# Nanobody design against a RelE/ParE family toxin

The starting design is a nanobody (VHH) of 116 residues that lies across a helical face and a neighbouring strand of its target, a type II toxin-antitoxin system RelE/ParE family toxin from Bacteroidota. All structures and outcomes here are computed predictions, and none has been tested by experiment.

Target sequence: MVYEIVWTGKAVESYAHNMQYLEENWTEKEMSGFAGAVEEKLFTLSKHPDIGKPRNKKHPNIRHIVLHKRITLIYRVKPKHKRIELLLFWNTYQFPAKLKIK

Starting design: QVQLQESGGGLVQPGGSLRLSCAASGDISDLIVMGWYRQSPGKQRELVATIFISGRANHVYSVKGRFTISRENAKNAWYLQMNSLKPEDTGVYYCHALFSRRPASWGQGTQVTVSS

Predicted starting complex, target first:
Amino acid sequence: MVYEIVWTGKAVESYAHNMQYLEENWTEKEMSGFAGAVEEKLFTLSKHPDIGKPRNKKHPNIRHIVLHKRITLIYRVKPKHKRIELLLFWNTYQFPAKLKIK
Amino acid sequence: QVQLQESGGGLVQPGGSLRLSCAASGDISDLIVMGWYRQSPGKQRELVATIFISGRANHVYSVKGRFTISRENAKNAWYLQMNSLKPEDTGVYYCHALFSRRPASWGQGTQVTVSS
């Protein structure tokens, strides 16, 4: 019925970096809002893995969804296993030209 | 799911201290982030602090310098040391656990009341 959410090591690391970035540079409301948005969107993604946009047409199972004005989640859908792999919490203003997906 | 149980709440005067504890039961082998949230009367639940399995900790601005989240390696437990408490810290405090392969878990909550 629902997709399993799996956090890769890179997703955990980038989530931690974004939390630190928000703590150092932004308001308490922004930091709390980001944490809440992650919880809400992961719940939604587990039921509707296709709500994000494809990253490119050659890899339609790699998708992205905006979580916050500055933070985009990159994820992979594995339909056969009913699994979503979280790949990266990308900070679009901090590293707009550097996106690595393993 | 893992069960989380908070303890250590209570009534304290402004300027006082409390130490909240969260004990996890069950398998936590894929735990990645531990946290504390609070809900004040009439408000939504909001983040207070997180600590990652790596040891990195983050605190919201309103508690920075007063609250410290920590983990005890020998136990399946994490803590929130709350110093210099203010009336605006009053609320229900929930521990939270984020897992790499399972949905997050929440505790039942423990009341903290700071009143003169």
């Amino acid at each position: 019925m629902v997709y399993e959410i799996v956090w890769t090591g890179k997703a955990v690391e980038s989530y931690a970096h974004n939390m630190q970035y928000l703590e150092e540079n932004w308001t308490e409301k922004e930091m709390s809002g980001f944490a809440g948005a992650v919880e809400e969107k992961l719940f939604t993604l587990s039921k509707h893995p296709d709500i994000g946009k494809p990253r490119n047409k050659k890899h339609p199972n790699i998708r992205h969804i905006v979580l916050h004005k500055r933070i985009t989640l990159i994820y992979r859908v594995k339909p056969k296993h009913k699994r979503i792999e979280l790949l990266l919490f990308w900070n679009t203003y901090q590293f707009p030209a550097k996106l690595k997906i393993k | 799911q893992v069960q989380l149980q908070e303890s250590g709440g209570g009534l304290v005067q402004p300027g006082g201290s409390l130490r909240l504890s969260c004990a996890a039961s069950g398998d936590i082998s894929d735990l990645i982030v531990m946290g504390w949230y609070r809900q004040s009367p009439g408000k939504q639940r909001e983040l207070v602090a997180t600590i990652f399995i790596s040891g990195r900790a983050n605190h919201v601005y309103s508690v920075k310098g007063r609250f410290t989240i920590s983990r005890e390696n020998a136990k399946n437990a994490w803590y929130l040391q709350m110093n210099s408490l203010k009336p605006e810290d009053t609320g229900v405090y929930y521990c939270h656990a984020l897992f790499s392969r399972r949905p997050a878990s929440w505790g039942q909550g423990t009341q903290v009341t700071v009143s003169s």

Residues are numbered sequentially along each chain, not by an antibody scheme. On the strand, the nanobody's Ile32 (CDR1) and Leu98 (CDR3) rest against target Trp7, while its Ser100 and Arg101 run alongside target Trp7 and Val6. On the helices, CDR2 covers target Tyr15, Ala16, Met19, Gln20 and Glu23, and the framework reaches target Glu23, Glu28, Met31 and Ser32. Nanobody His96 hydrogen-bonds to target Glu39.

Each variant is made from the template, meaning the best design so far, and compared with it. Edits are always in the nanobody.

1. L98E changes the CDR3 leucine that lies against target Trp7. The variant scores far below the template, which is still the starting design. It has no reliable pose, so new contacts cannot be assigned. Glutamate probably suits this spot poorly because it puts a charge against an aromatic ring, with the target's acidic Glu39 nearby.

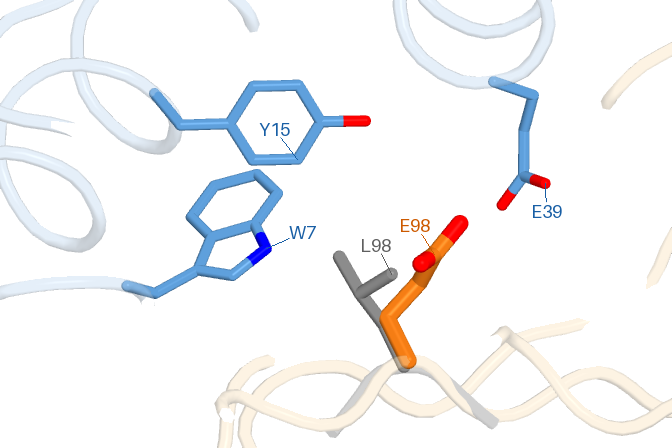
L98E laid onto the earlier design's pose near target Trp7, Tyr15 and Glu39, with the old side chain gray, the new one orange and target residues blue. Only one of the repeated predictions is pictured each time, with dashes for its possible hydrogen bonds; the text goes by what most predictions agree on, which may be fewer bonds.

2. A104D replaces a CDR3 alanine that has no consistent contact with the target. The result is far below the template and is dropped. The model cannot place this variant with confidence. Position 104 lies near target Glu39, so repulsion between two carboxylates is a plausible cause.

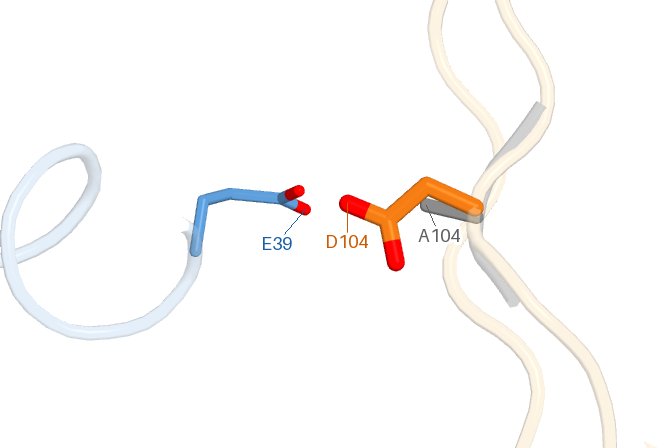
A104D laid onto the earlier design's pose, with target Glu39.

3. I32V/R102M shortens the CDR1 isoleucine that packs against target Trp7 and Val12, and removes a CDR3 arginine that grazes target Ile5. This pair scores far below the template and is not kept. No dependable pose emerges. Thinner hydrophobic packing or the lost positive charge could be responsible, but the two edits cannot be separated.

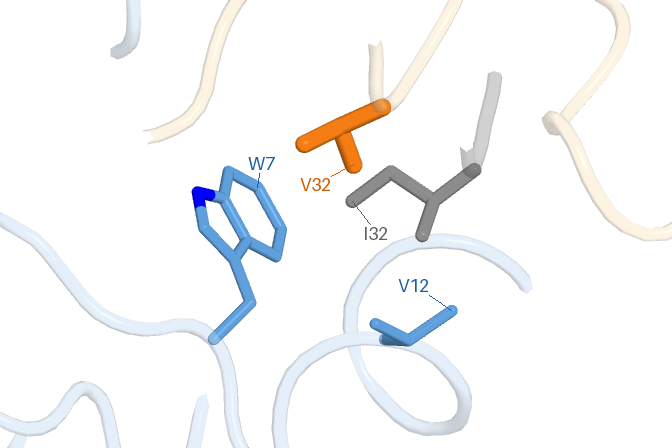
I32V with target Trp7 and Val12.

4. F99P puts proline in place of a CDR3 phenylalanine that only brushes target Trp7. It scores above the template and replaces it. Pro99 is just as marginal a contact, but elsewhere nanobody Phe52 gains packing on target Met19 and Arg56 gains a hydrogen bond to target His17, while His59 loses its backbone bond to target Glu23. Proline restricts the backbone, so the benefit may come through loop shape.

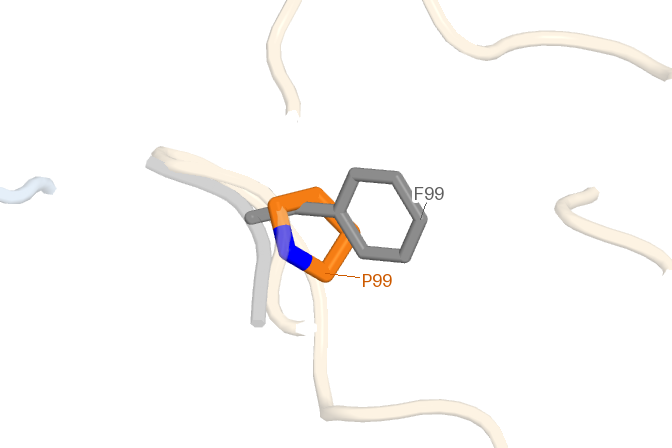
F99P, with no target residue close enough to be drawn.

5. S54D introduces an acid at a CDR2 serine with no stable target contact. The variant scores far above the template and is carried forward. Asp54 sits close to target Glu13, a pairing of like charges that would normally be unfavorable. However, nanobody Arg56 now forms a salt bridge with Glu13, and His59 recovers its backbone bond to target Glu23. The aspartate may help indirectly, by organizing the loop and its arginine.

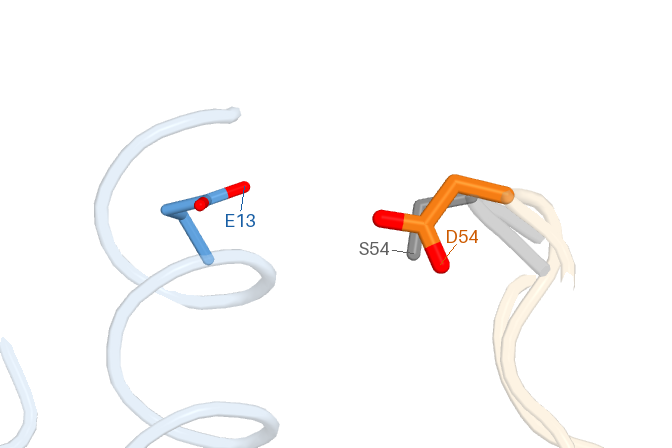
S54D with target Glu13.

6. R56L/N58F makes two CDR2 positions hydrophobic. Arg56 holds the salt bridge to target Glu13, and Asn58 packs against target Met19 and Met31 while hydrogen-bonding to Gln20 and Glu23. Together the edits score far below the template, which stands. Phe58 spreads over target Ala16, Met19, Gln20, Glu23 and Met31, but Leu56 hardly reaches Ala16, and nanobody Asp54 is no longer close to target Glu13. The added packing apparently fails to make up for the polar bonds lost at both positions.

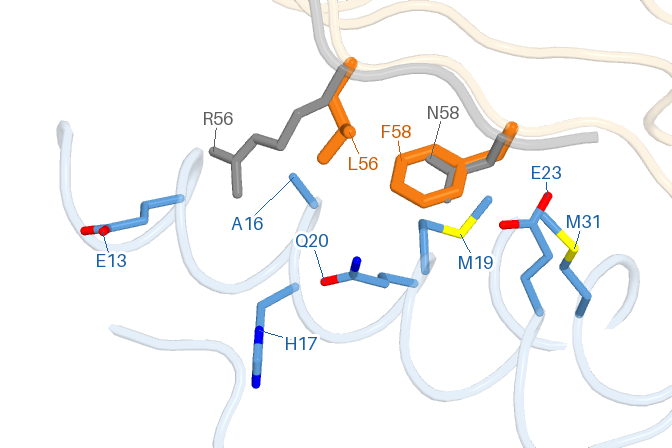
R56L/N58F with target Glu13, Ala16, His17, Met19, Gln20, Glu23 and Met31.

7. N58L/A104S changes the same asparagine, with its mixed packing and hydrogen bonds, and the CDR3 alanine, which now lightly touches target Glu39. Scoring above the template, this variant takes its place. Leu58 packs against target Met19, Gln20, Glu23 and Met31, and Ser104 donates a hydrogen bond to Glu39. Nanobody Arg56 now lies on target Ala16 and Gln20, bonding to the backbone of Ala16 and to Gln20. Leucine is a natural partner for methionines, as a hydroxyl is for a carboxylate, though neither edit can be credited alone.

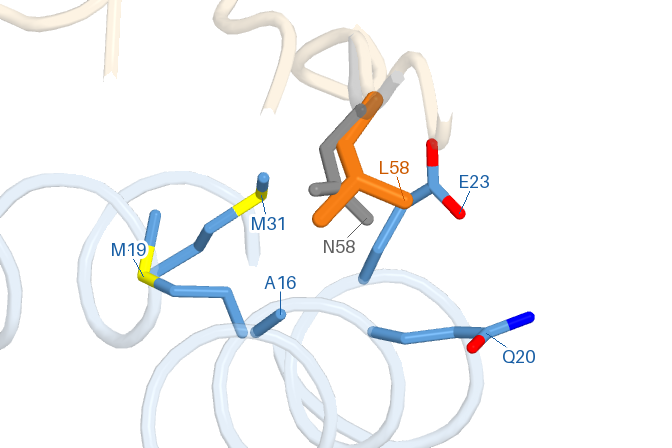
N58L with target Ala16, Met19, Gln20, Glu23 and Met31.

8. R56G/L58A trims both the arginine bonded to target Ala16 and Gln20 and the leucine covering target Met19, Gln20, Glu23 and Met31. The variant comes in below the template and is set aside. Gly56 makes only a glancing contact with Gln20, and Ala58 retains just Met19 and Glu23. Nanobody Ala57 gains a backbone hydrogen bond to target Gln20, which seems too little to offset the missing side chains.

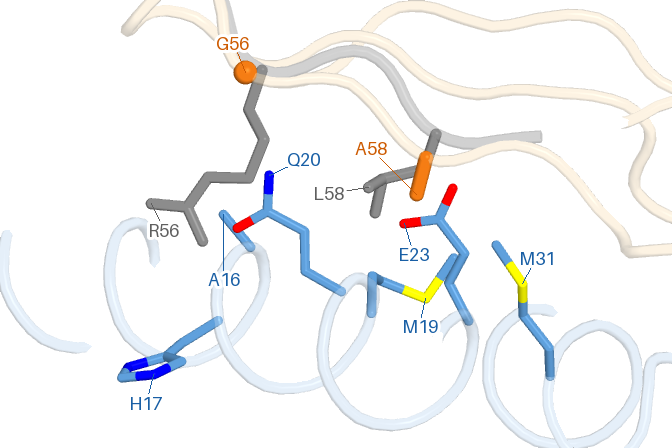
R56G/L58A with target Ala16, His17, Met19, Gln20, Glu23 and Met31.

9. I53T swaps a CDR2 isoleucine at the fringe of target Val12 for a smaller, polar residue. It scores about level with the template, which is retained. Thr53 has no lasting target contact, suggesting that the light touch on Val12 contributes little.

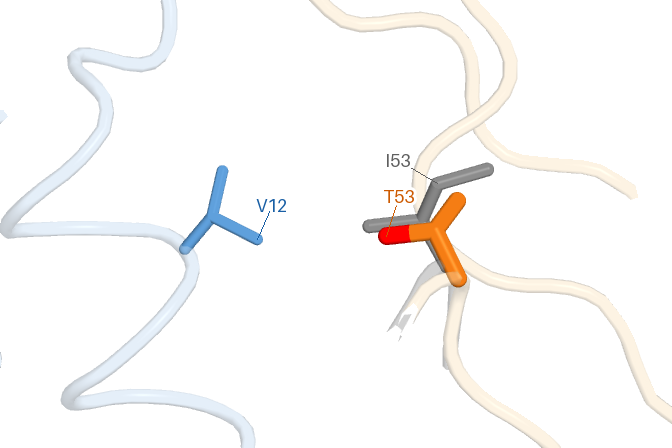
I53T with target Val12.

10. P99F restores the original phenylalanine where proline skims target Trp7. There is no real change in score, and Pro99 stays. Phe99 also skims Trp7, while nanobody Arg56 loses its packing on target Ala16 and Gln20 and its bond to the Ala16 backbone. Proline's earlier advantage thus seems to depend on the surrounding sequence, and these particular Arg56 contacts can lapse without evident cost.

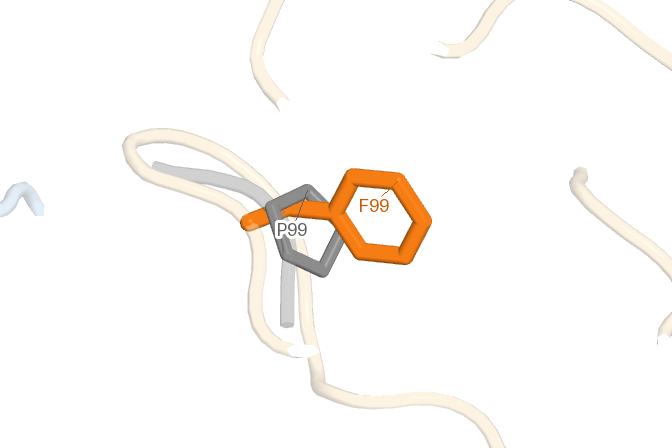
P99F, with no target residue near enough to be drawn.

11. S100K lengthens the CDR3 residue whose backbone hydrogen-bonds to the backbone of target Trp7. The variant scores on a par with the template and is not adopted. Lys100 keeps that bond and adds packing against Trp7. A main-chain bond needs no particular side chain, and the extra contact brings no apparent gain.

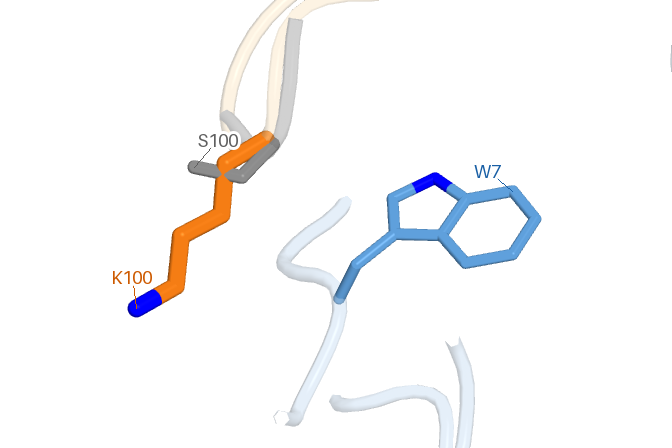
S100K with target Trp7.

12. F52I removes the CDR2 aromatic ring that sits on target Tyr15, Ala16 and Met19. Its score roughly matches the template's, so Phe52 remains. Ile52 still covers Tyr15 and Ala16 but misses Met19. Nanobody Arg56 also stops packing on target Gln20, as does Leu58 on target Met31. A medium-sized hydrophobic side chain appears sufficient here.

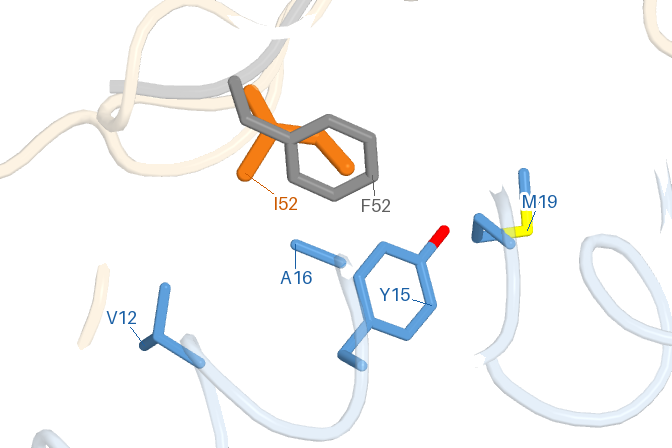
F52I with target Val12, Tyr15, Ala16 and Met19.

13. F52W enlarges the same ring over target Tyr15, Ala16 and Met19. This variant falls far below the template and is discarded. Trp52 touches the same residues, and nanobody Arg56 loses its bond to the backbone of target Ala16. That bond also lapses harmlessly in variant 10, so the contacts do not explain the drop. Since phenylalanine and isoleucine both fit, the indole may be too bulky.

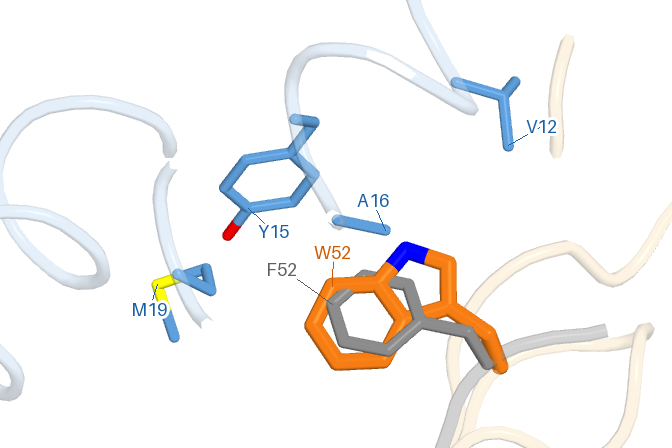
F52W with target Val12, Tyr15, Ala16 and Met19.

14. R56S alone replaces the arginine that packs against and hydrogen-bonds to target Ala16 and Gln20. It scores far below the template, so Arg56 is kept. Ser56 has no persistent contact, probably because it is too short to reach the helix. This isolates the arginine's importance, although the contacts leave unexplained why the drop is steeper than for R56G/L58A.

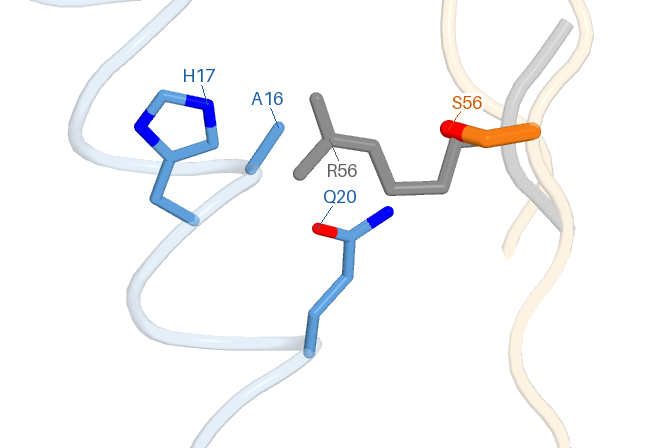
R56S with target Ala16, His17 and Gln20.

15. S100G strips the side chain from the serine paired with the backbone of target Trp7. The score is below the template's, and the edit is dropped. Gly100 preserves the pairing, while nanobody Arg56 loses its bond to the backbone of target Ala16. Glycine's flexibility may make this stretch of CDR3 harder to hold against the strand.

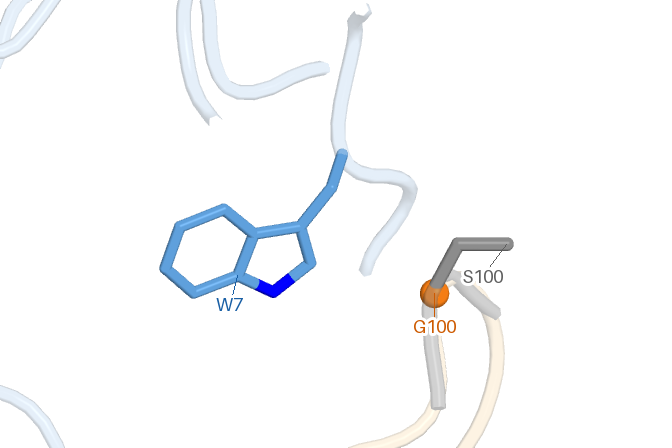
S100G with target Trp7.

16. L58F puts a ring in place of the leucine on target Met19, Gln20, Glu23 and Met31. The two designs score about the same, and the template keeps Leu58. Phe58 trades Met31 for Ala16, while nanobody Arg56 loses its contacts with target Ala16 and its hydrogen bond to Gln20. Phenylalanine is tolerated here, which points to R56L as the likelier problem in variant 6.

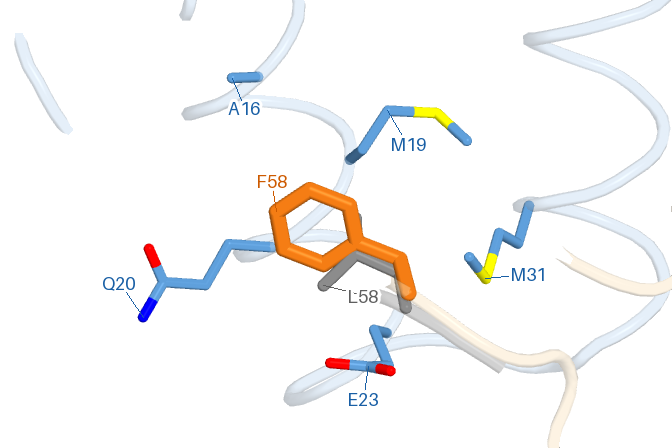
L58F with target Ala16, Met19, Gln20, Glu23 and Met31.

17. S100V places a branched hydrophobic residue at the serine that bonds to the backbone of target Trp7. It ends up below the template and is not carried forward. The main-chain bond survives, and nanobody Arg56 again loses its bond to target Ala16. The contacts offer no clear explanation. With serine and lysine both accepted, branching next to the backbone may be awkward for this loop.

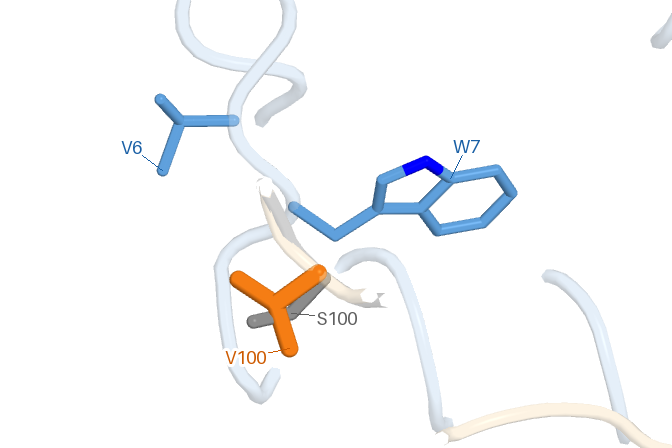
S100V with target Val6 and Trp7.

18. V33A/R56L shortens a CDR1 valine that packs against target Tyr15 and replaces the arginine on target Ala16 and Gln20. The pair scores below the template, which is unchanged. Ala33 no longer holds contact with the target, and Leu56 packs on Ala16 and Gln20 but has no side-chain group to hydrogen-bond with them. Either loss could contribute, though the result agrees with the other replacements of Arg56.

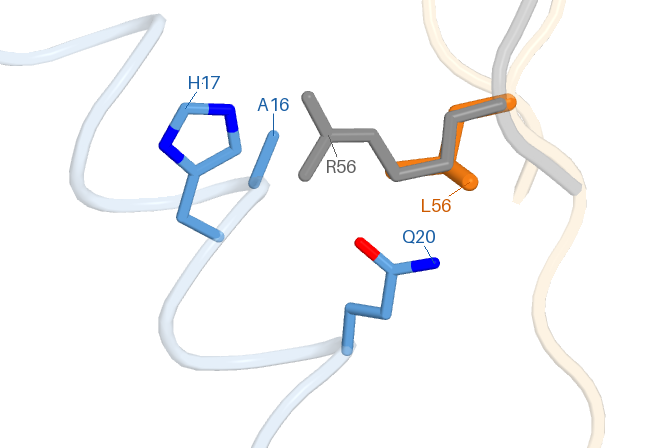
R56L with target Ala16, His17 and Gln20.

19. I53V slightly shortens the isoleucine at the edge of target Val12. The variant scores level with the template and does not replace it. Val53 keeps the same faint contact, consistent with a peripheral position that also accepts threonine.

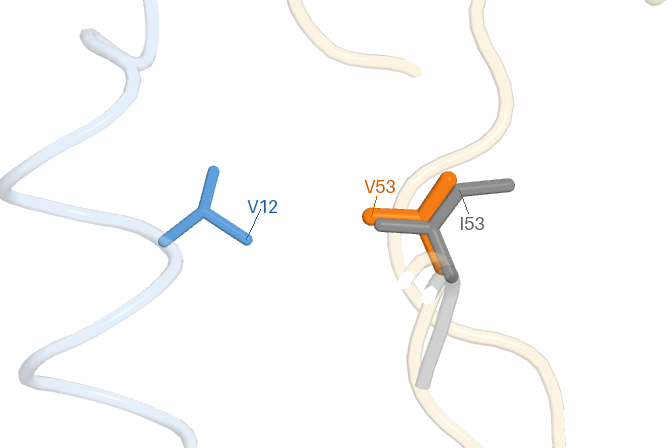
I53V with target Val12.

The best design overall is variant 7, which carries S54D/N58L/F99P/A104S. It scores far above the starting design, and its interface is predicted with confidence.

Final design: QVQLQESGGGLVQPGGSLRLSCAASGDISDLIVMGWYRQSPGKQRELVATIFIDGRALHVYSVKGRFTISRENAKNAWYLQMNSLKPEDTGVYYCHALPSRRPSSWGQGTQVTVSS

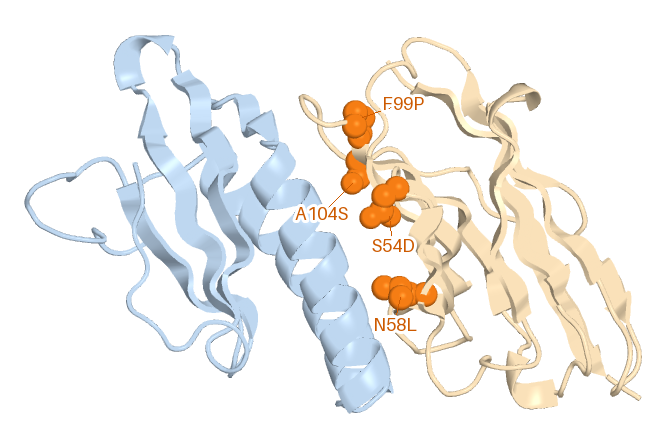
The final complex, with the target pale blue, the nanobody pale orange and the side chains that differ from the start as orange spheres.

For this target, the predictions favor hydrophobic cover of Trp7, Tyr15 and Met19, bordered by polar contacts. Nanobody Leu98 and Ile32 cover target Trp7, and Val33 meets target Tyr15, though Ile32 and Val33 are edited only in pairs. Position 52 takes phenylalanine or isoleucine, and position 58 leucine or phenylalanine. Position 56 favors arginine, which has both the reach and the hydrogen-bond donors for the helix around target Gln20. Aspartate is favored at 54, apparently for an indirect effect, and a small neutral residue such as serine suits 104, beside target Glu39. Position 100 pairs with the target strand through its backbone and accepts serine or lysine, while 53 and, in the final design, 99 tolerate the alternatives tried.

The nanobody's framework contacts (Leu47 on target Met31 and Ser32, Val60 and Ser62 on Glu28, Lys64 on Glu23) and its His96 bond to target Glu39 are present at both start and finish, but are never tested by an edit. The predictions disfavor acids at 98 and 104, tryptophan at 52, glycine or valine at 100, and every tested replacement of Arg56.